# Antibody Fv design against a Cicadellinae Roadblock/LAMTOR2 domain protein

The starting design is an antibody Fv set against a largely helical face of a Roadblock/LAMTOR2 domain-containing protein from Cicadellinae. All structures and binding effects here come from computation, not experiment.

Target sequence: MGSQLRTSLFSQSRHTGGTQQCSFNCKEMKKYLYSLLTKIDGLYSVVVSDRDGVPILKASSEKAPESALRPCFLSTFGMATDQGSKLGLGRNNAVICLYNNFQVVQINDLPLIVSFIASHSCNTGHILNHKQTLQQLLQPLKGSVVEP

Starting design: VH: EVKLHQSGAELVNPGASVKISCKAPGYLFLAGPMEWVKQRPGHGLEWIGEIDPNNGKTNYNEKFKDKATFTADTSSNTAYMQLSSLTSDDSAVYYCAKLDFSYWGQGTTVTVSS VL: DIELTQSPSSMYASLGERVTITCKASQDIRKALNWFQQKPGKSPKTLIYHSSLLDDGVPSRFSGSGSGQDYSLIISSLEFEDMGIYYCLQQYSSTHTFGGGTKLELK

Co-folded model of the target and the binder:
């Protein structure tokens, strides 16, 4: 399944060689991500990235703060997930951070991470309701991402 | 290229029921709801409703709430729409669609004899 | 339910002509609008999603624009293969609705 190339080839890129499906699945996921911006009131951005916060796909409105879309911002929650997994309660599946004007929900679906940036008043439960669908759509892309 | 496969054309009597199937590839079947659409000549496209195969949750257009019933079978990656109490107004082409209408079935023609 | 009003309901146009089809929503749908093309005897095919994003394989002569309640599909230079019926669809609300369609015929 999918492309054998790294995440930089999945951002709007066409498929190379005899390998396919990654470009196809990236287009499908992109369509789904954009639909979330309208289905979830108060959602500003959804980013699918690797553990280092390097984006594979994103859908963003103009309300999304630019700083929240940077790899360094997104990767910080990966570190939080790692520490949260050391607490004896098993592997951490999600990190939710609430700020005065924003919330960030990061779902750990290794080797991929899905980050939601939303208003502080966005219904967190609506975000989490899409977890299973996102995990199903991500399955083909997981084969295309090389894990460290 | 990825296509949803629907069951074949149906010729049925008024008052009867019909069950239309729609099969998708496994990864696509579980990825969000299956949508159902009606198209009569001269009436364009009408959204009937949807079913999420992951939890069985349905959402019906109020117009079709008493006409259509959705089910899904995850073991066969097949969704079904049953149309009941058929009348001539139910004669149409019916489509299934997936991933926010990015993939469509080939259509199933239902003809209710007069 | 959110109503979508497509205009015109049908039209004739010449090869090479610029064609504009509009879709007006009864409320703000925040760009949750798709455009489809349907040729006789065929299933609908996606052209545009999220108001302005071209689907894979769709010729660049197609474009979409709009926000709020007002959306347009534009064919910059009509080709023979572009004949068919065009539909808009909103997915902003849980009850999805289609526009009434626009039949495009060659003059």
């Amino acid at each position: 399944m999918g492309s054998q190339l790294r995440t930089s080839l999945f951002s709007q890129s066409r498929h190379t060689g005899g390998t396919q499906q990654c470009s196809f699945n990236c287009k499908e996921m992109k369509k789904y991500l954009y639909s979330l911006l309208t289905k979830i009131d108060g959602l500003y951005s959804v980013v699918v990235s690797d553990r280092d916060g390097v984006p594979i796909l994103k859908a963003s409105s103009e309300k999304a703060p630019e700083s929240a879309l940077r790899p360094c911002f997104l990767s910080t929650f990966g570190m939080a997930t790692d520490q949260g997994s050391k607490l004896g309660l098993g592997r951490n599946n999600a990190v939710i951070c609430l700020y005065n004007n924003f919330q960030v929900v990061q779902i750990n679906d290794l080797p991929l991470i899905v980050s939601f940036i939303a208003s502080h008043s966005c219904n967190t439960g609506h975000i989490l309701n899409h977890k299973q669908t996102l995990q199903q759509l991500l399955q083909p892309l997981k084969g295309s991402v090389v894990e460290p | 290229e990825v296509k949803l496969h629907q069951s074949g054309a149906e010729l049925v009597n008024p008052g009867a029921s019909v069950k239309i199937s729609c099969k998708a590839p496994g990864y696509l079947f579980l990825a969000g709801p299956m949508e159902w659409v009606k198209q009569r000549p001269g009436h364009g496209l009408e959204w009937i409703g949807e079913i999420d195969p992951n939890n069985g949750k349905t959402n019906y257009n109020e117009k079709f709430k008493d006409k259509a019933t959705f089910t899904a079978d995850t073991s066969s990656n097949t969704a079904y729409m049953q149309l009941s109490s058929l009348t001539s107004d139910d004669s149409a082409v019916y489509y299934c669609a997936k991933l926010d209408f990015s993939y469509w079935g080939q259509g199933t023609t239902v003809t209710v004899s007069s | 339910d959110i109503e979508l009003t497509q205009s015109p309901s049908s039209m004739y146009a010449s090869l090479g002509e610029r064609v504009t089809i509009t879709c007006k929503a009864s409320q703000d749908i925040r760009k949750a609008l798709n455009w489809f093309q349907q040729k006789p005897g065929k299933s609908p095919k996606t052209l545009i999603y999220h108001s302005s994003l071209l689907d894979d394989g769709v010729p660049s002569r197609f474009s979409g624009s709009g926000s709020g309640q007002d959306y347009s599909l534009i064919i910059s230079s009509l080709e023979f293969e572009d004949m068919g019926i065009y539909y808009c669809l909103q997915q902003y609300s849980s009850t999805h609705t289609f526009g009434g369609g626009t039949k495009l015929e060659l003059k």

Numbering runs sequentially along each chain, without an antibody scheme. Fv residues are labelled heavy or light.

CDR-H3 lies along a target helix, with heavy L99 against target E28 and Y32, heavy Y103 hydrogen-bonded to target E28, and heavy D100 paired with target K39. Light Y49 and D55 meet target K31, while light H50 and L53 cover target Y34. CDR-H1 reaches target Q136, L137 and P140. Each round is compared with the parent, the best design so far.

## Round 1

Heavy D100N/light D55N is predicted to be beneficial and becomes the parent. Each substitution swaps an acid for a similarly sized amide. Heavy N100 (CDR-H3) rests against target S35, giving up the aspartate's hydrogen bond there and its salt bridge to target K39. Light N55 (CDR-L2) holds target K31 by a hydrogen bond instead of a salt bridge.

The pose shifts: heavy K3 and Y27 engage the target loop around Q21, and heavy L30 loosens from target Q136. This repositioning may outweigh the lost charge pairs.

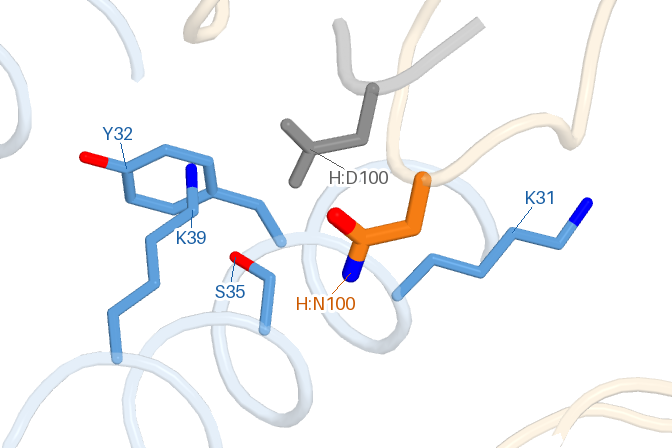
Heavy D100N near target K31, Y32, S35 and K39, with the old side chain gray, the new one orange and target residues blue. In every panel, a dashed line is a polar contact in that particular model; a bond that most other predictions lack is treated as absent in the text.

## Round 2

Heavy Y27G/heavy N54Y is computed to be strongly unfavorable, and no reliable pose emerges. In the parent, heavy Y27 (CDR-H1) lies along target Q21 to F24 and hydrogen-bonds to Q21 and E28. Glycine removes that whole surface, a plausible cause, though the bulky tyrosine at heavy 54 (CDR-H2), where asparagine only grazes target T133 and Q136, may contribute.

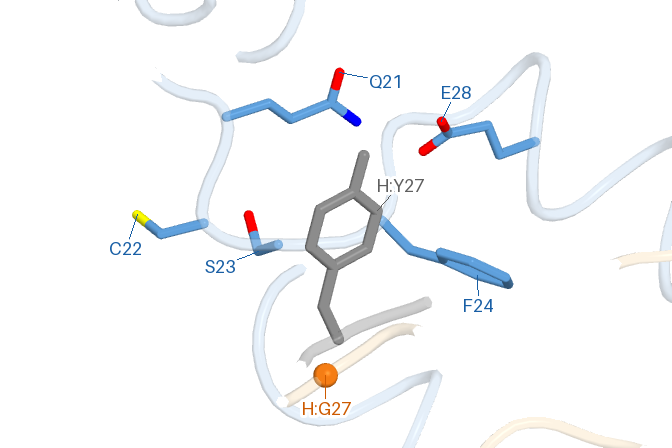
Heavy Y27G overlaid on the parent's pose, with target Q21 to F24 and E28.

## Round 3

Light Y49R/light N55G is predicted to be severely deleterious, leaving the placement uncertain. Framework residue light Y49 sits against target K31 and Y34. Arginine would bring positive charge beside that lysine just as glycine removes the hydrogen bond light N55 makes to it.

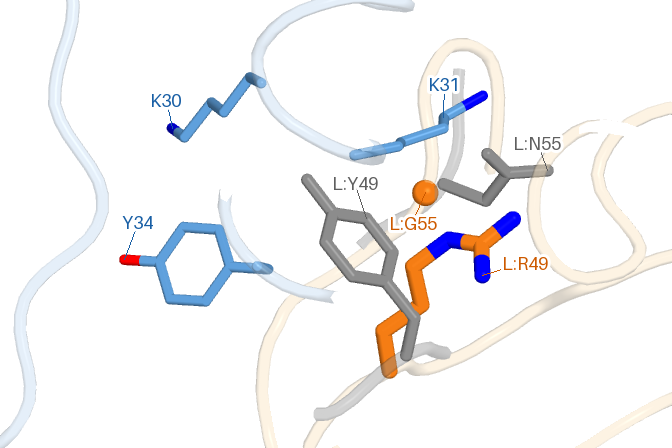
Light Y49R/light N55G overlaid on the parent's pose, with target K30, K31 and Y34.

## Round 4

For heavy Y103V/light L53T, the computed effect is highly unfavorable, with no dependable complex. Valine cannot reproduce the hydrogen bond from heavy Y103 (CDR-H3) to target E28. Threonine offers the ring of target Y34 less nonpolar surface than light L53 (CDR-L2). Either loss could be responsible.

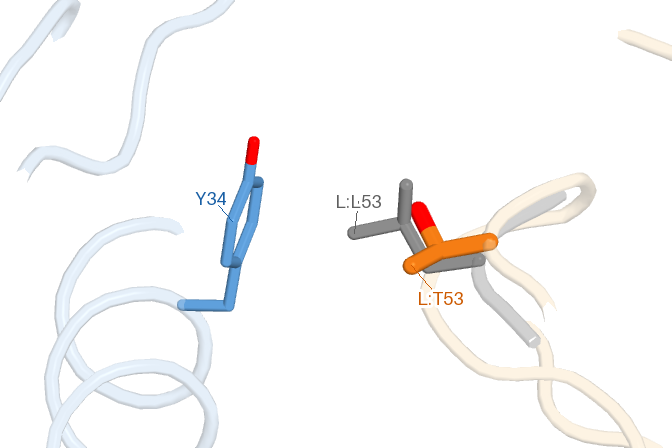
Light L53T overlaid on the parent's pose, beside target Y34.

## Round 5

Heavy N54D/light Y49F is predicted to be deleterious. Heavy D54 gains a hydrogen bond to target T133, light F49 keeps the ring contacts with target K31 and Y34, and light K31 reaches target E62. These contacts do not explain the decline.

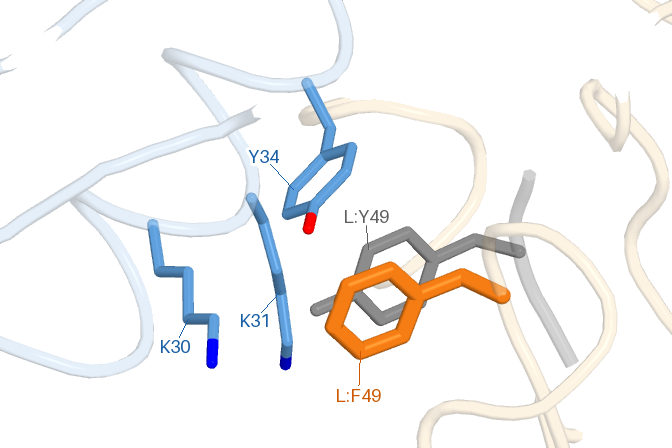
Light Y49F with target K30, K31 and Y34.

## Round 6

Heavy S102A/light L53V is computed to be very unfavorable, and its pose is uncertain. Alanine removes the hydroxyl of heavy S102 (CDR-H3), which lies against target K31. Light L53 is again shortened to a beta-branched residue, suggesting that target Y34 needs leucine's reach, although neither replacement is tested alone.

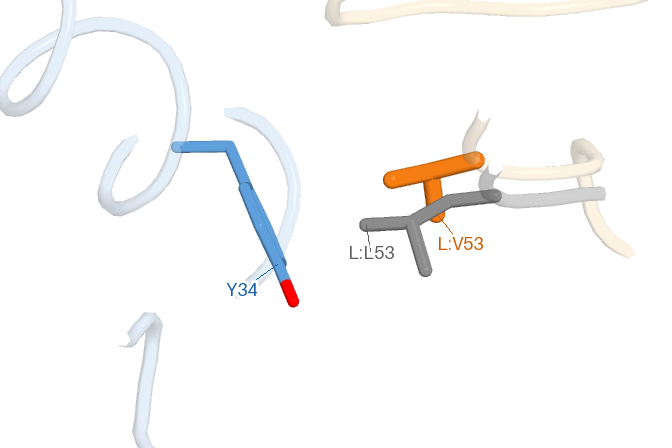
Light L53V beside target Y34.

## Round 7

Heavy L30I/light Q91L is computed to be favorable and is carried forward. Heavy L30 (CDR-H1) only brushes target T133 and Q136, whereas isoleucine settles against Q136 and L137, perhaps because its branching fits that helix better. Light 91 (CDR-L3) becomes nonpolar but stays in marginal contact with target T38. The credit cannot be divided between them.

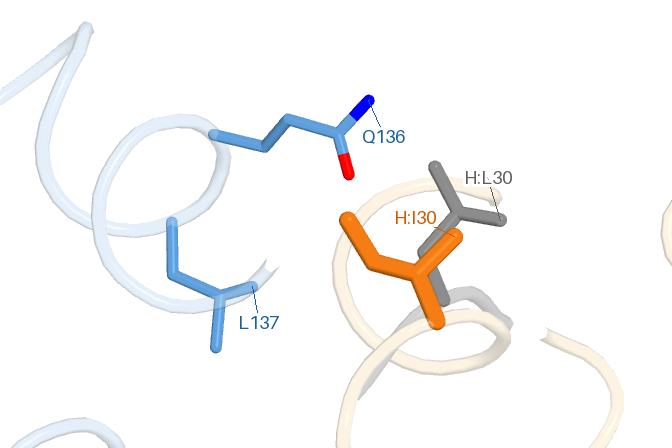
Heavy L30I with target Q136 and L137.

## Round 8

A strongly deleterious effect is predicted for heavy A31N/heavy Y103R, which yields no trustworthy pose. Heavy A31 (CDR-H1) tucks among target F24, Y32 and L137, a hydrophobic niche probably ill-suited to a larger, polar amide. Arginine at heavy 103 could in principle pair with target E28, but it sacrifices the tyrosine ring.

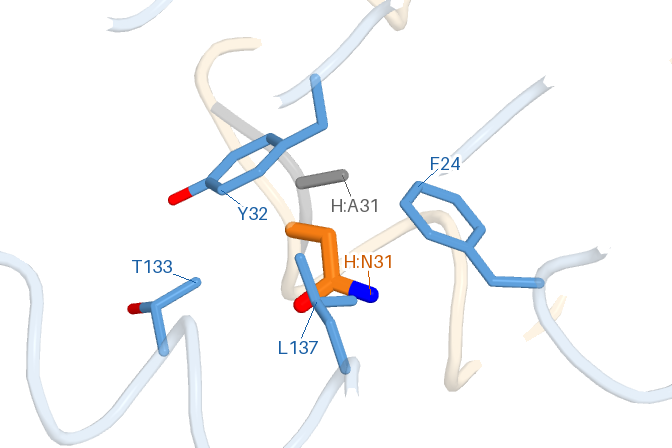
Heavy A31N overlaid on the parent's pose, with target F24, Y32, T133 and L137.

## Round 9

Light R30S/light T95P is predicted to be beneficial, making it the new parent. Neither position holds a stable target contact before or after; the starting salt bridge from light R30 (CDR-L1) to target D41 is already gone. Elsewhere, heavy E35 gains a salt bridge to target K39 and heavy N100 a hydrogen bond to target T38. The effect seems indirect, possibly through proline stiffening CDR-L3.

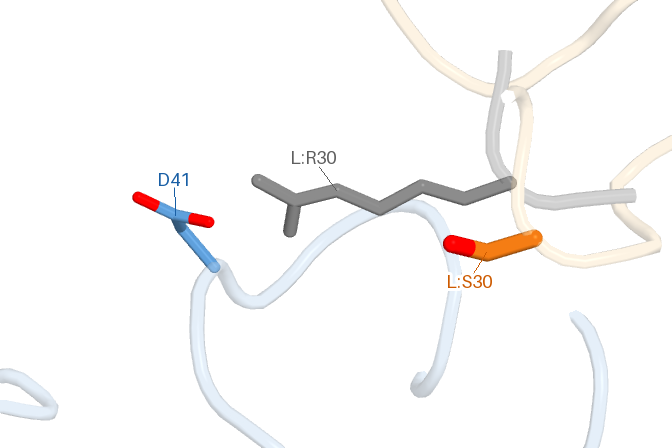
Light R30S with target D41.

## Round 10

Heavy N100G/light K31S is predicted to be neutral, so the parent stays. Glycine loses the hydrogen bond to target T38 and most contact with S35. Light S31 (CDR-L1) replaces the lysine's salt bridge to target E62 with a hydrogen bond. Neither original side chain appears essential.

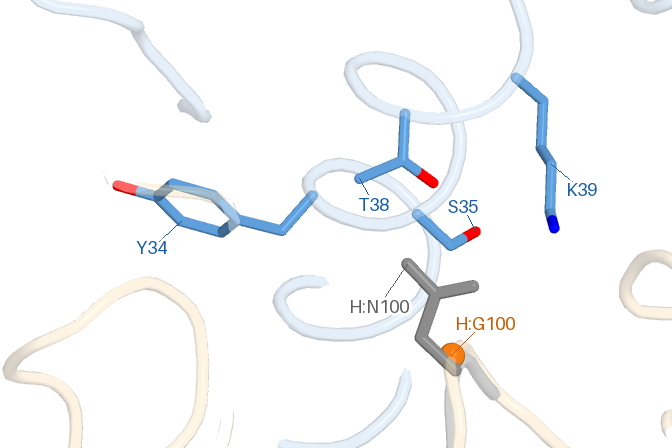
Heavy N100G with target Y34, S35, T38 and K39.

## Round 11

Heavy L99K/light D56N is computed to be sharply unfavorable, with no reliable docking. Heavy L99 nestles among target F24, K31 and Y32, where lysine would probably bury a charge near another positive one. Light D56 (CDR-L2), which touches target K27, also loses the charge that pairs it with target K31.

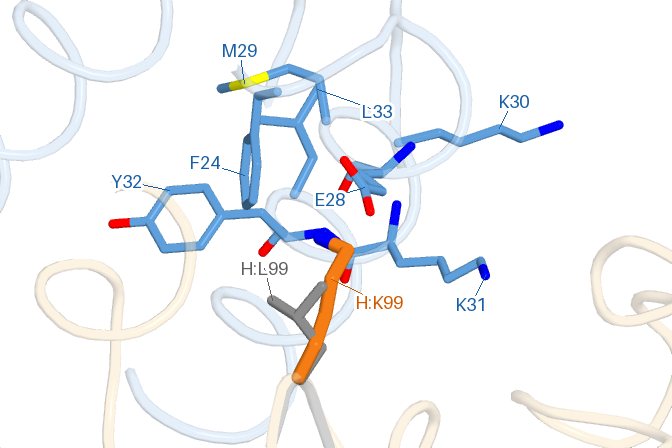
Heavy L99K overlaid on the parent's pose, with target F24 and E28 to L33.

## Round 12

The prediction for heavy G32L/light D56H is deleterious. Leucine at heavy 32 (CDR-H1) adds contact with target Y32 and S35, and heavy Y27 and L28 gain contacts with the target loop, but heavy P33 leaves target K39. Light H56 keeps a hydrogen bond to target K31 without the salt bridge or the K27 contact. The losses around these lysines may outweigh the gains.

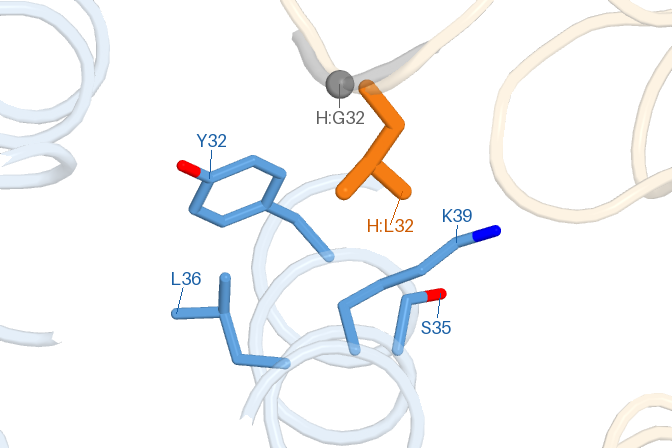
Heavy G32L with target Y32, S35, L36 and K39.

## Round 13

Light K31S/light N55D comes out neutral in the prediction and is not kept. Light S31 hardly reaches target E62. The restored light D55 takes over the salt bridge to target K31, while light D56 switches to target K27, so the neighboring acids appear able to share these lysines.

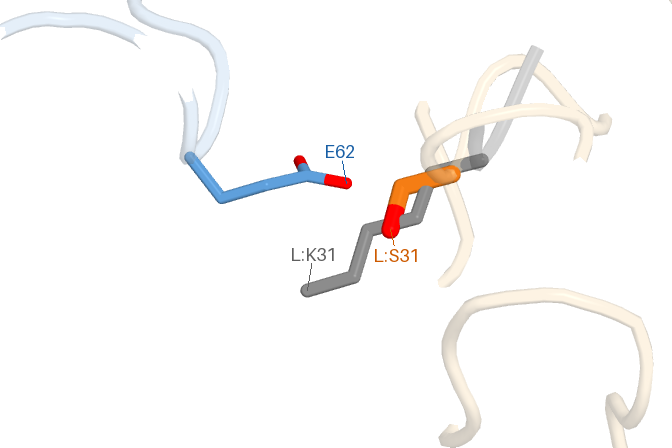
Light K31S beside target E62.

## Round 14

Heavy N100D/light K31S is also predicted to be neutral, leaving the parent in place. Heavy D100 keeps the contacts with target S35 and T38 and adds a salt bridge to K39, while light S31 loses target E62. The changes may cancel, but light K31S has now appeared in several neutral pairs, suggesting that both matter little.

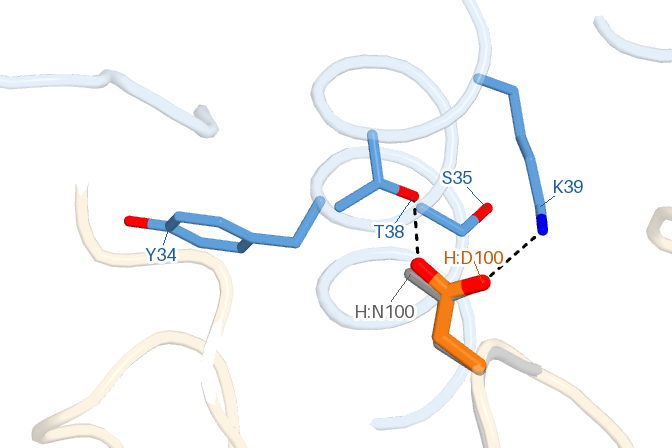
Heavy N100D with target Y34, S35, T38 and K39.

## Round 15

With heavy P33D/light H96G, the predicted effect is neutral and the parent is retained. Heavy D33 (CDR-H1) adds a salt bridge to target K39, which proline only leans against. Light G96 (CDR-L3) drops a faint contact with that lysine, and heavy N100 loses its bond to target T38. Already paired with heavy E35, target K39 may gain little from another acid.

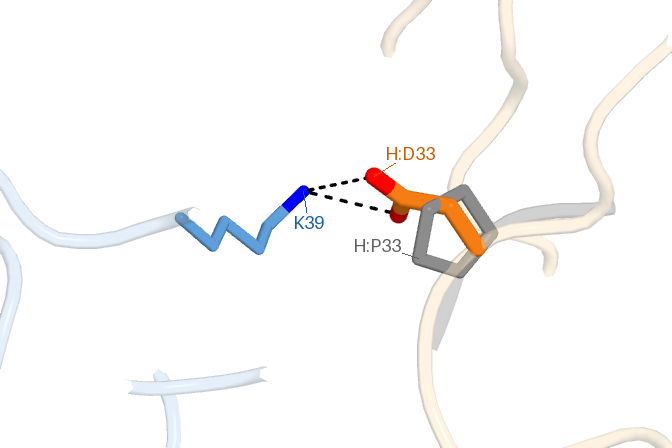
Heavy P33D beside target K39.

## Round 16

Heavy Y27F/light N55H is computed to be unfavorable. Without the hydroxyl, heavy F27 contacts target F24 and E28 but leaves Q21 to S23, and heavy A31 and L99 also lose target F24. Light H55 preserves the hydrogen bond to target K31. Weaker coverage of the loop seems the likelier cause, despite a new bond from heavy N100 to target K39.

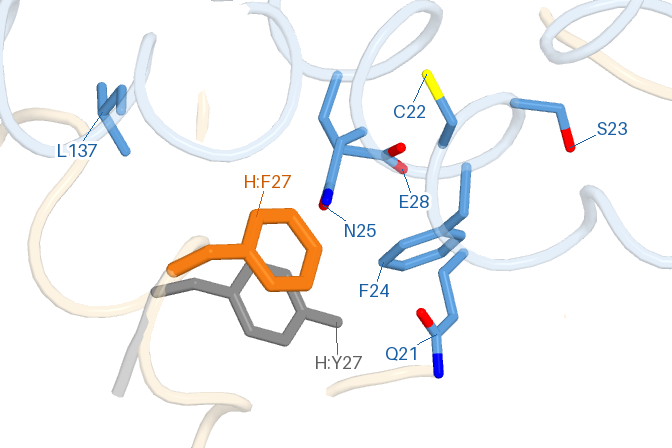
Heavy Y27F with target Q21 to N25, E28 and L137.

## Round 17

Heavy Y27H/light A32T is predicted to be neutral and is not adopted. Histidine retains target C22 to F24 and hydrogen-bonds to E28, while heavy Y103 loses its own bond to that glutamate. Light T32 (CDR-L1) meets target T38 more fully than alanine does. A polar ring appears to be an adequate stand-in at heavy 27.

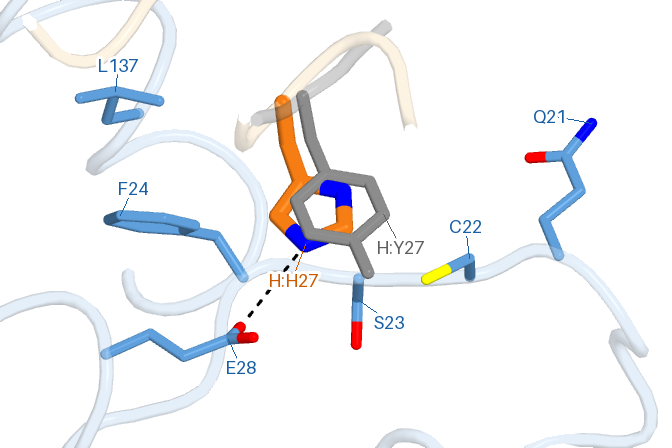
Heavy Y27H with target Q21 to F24, E28 and L137.

## The best design

The round 9 design is the best overall, carrying heavy L30I/D100N and light R30S/D55N/Q91L/T95P. Its interface is confidently modelled, and it is predicted to bind far better than the start.

Final design: VH: EVKLHQSGAELVNPGASVKISCKAPGYLFIAGPMEWVKQRPGHGLEWIGEIDPNNGKTNYNEKFKDKATFTADTSSNTAYMQLSSLTSDDSAVYYCAKLNFSYWGQGTTVTVSS VL: DIELTQSPSSMYASLGERVTITCKASQDISKALNWFQQKPGKSPKTLIYHSSLLNDGVPSRFSGSGSGQDYSLIISSLEFEDMGIYYCLQLYSSPHTFGGGTKLELK

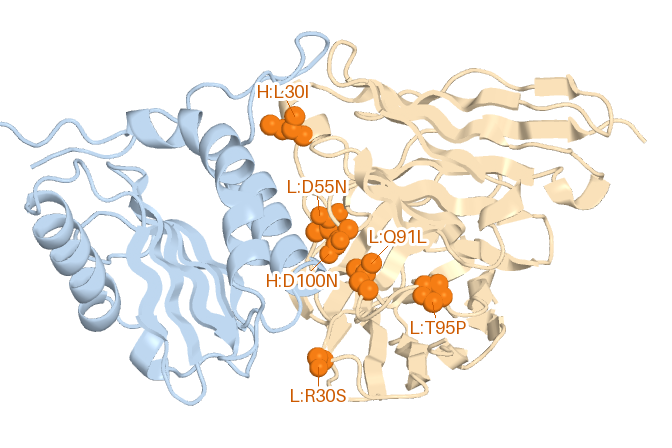
The final complex, with the target pale blue, the Fv pale orange and side chains that differ from the start as orange spheres.

## What this target wants

Since substitutions come in pairs, preferences at single positions are inferences. The predictions favor a nonpolar center on target F24, Y32 and L137, formed by a small heavy A31, heavy L99 and neighboring heavy I30. They favor a polar aromatic at heavy 27 along the target's Q21 to F24 loop, heavy Y103 at target E28, and light Y49 and L53 around target Y34.

The target's lysines suit acidic or polar partners: light N55 and D56 for target K31, and heavy E35 and E50 for target K39. Further salt bridges bring no predicted gain, and heavy 100 and light 31 appear tolerant.

The predictions argue against charged or larger polar side chains in the nonpolar center, positive charge beside target K31, shortening light L53, removing the acid at light 56, and stripping the ring from heavy 27 or 103.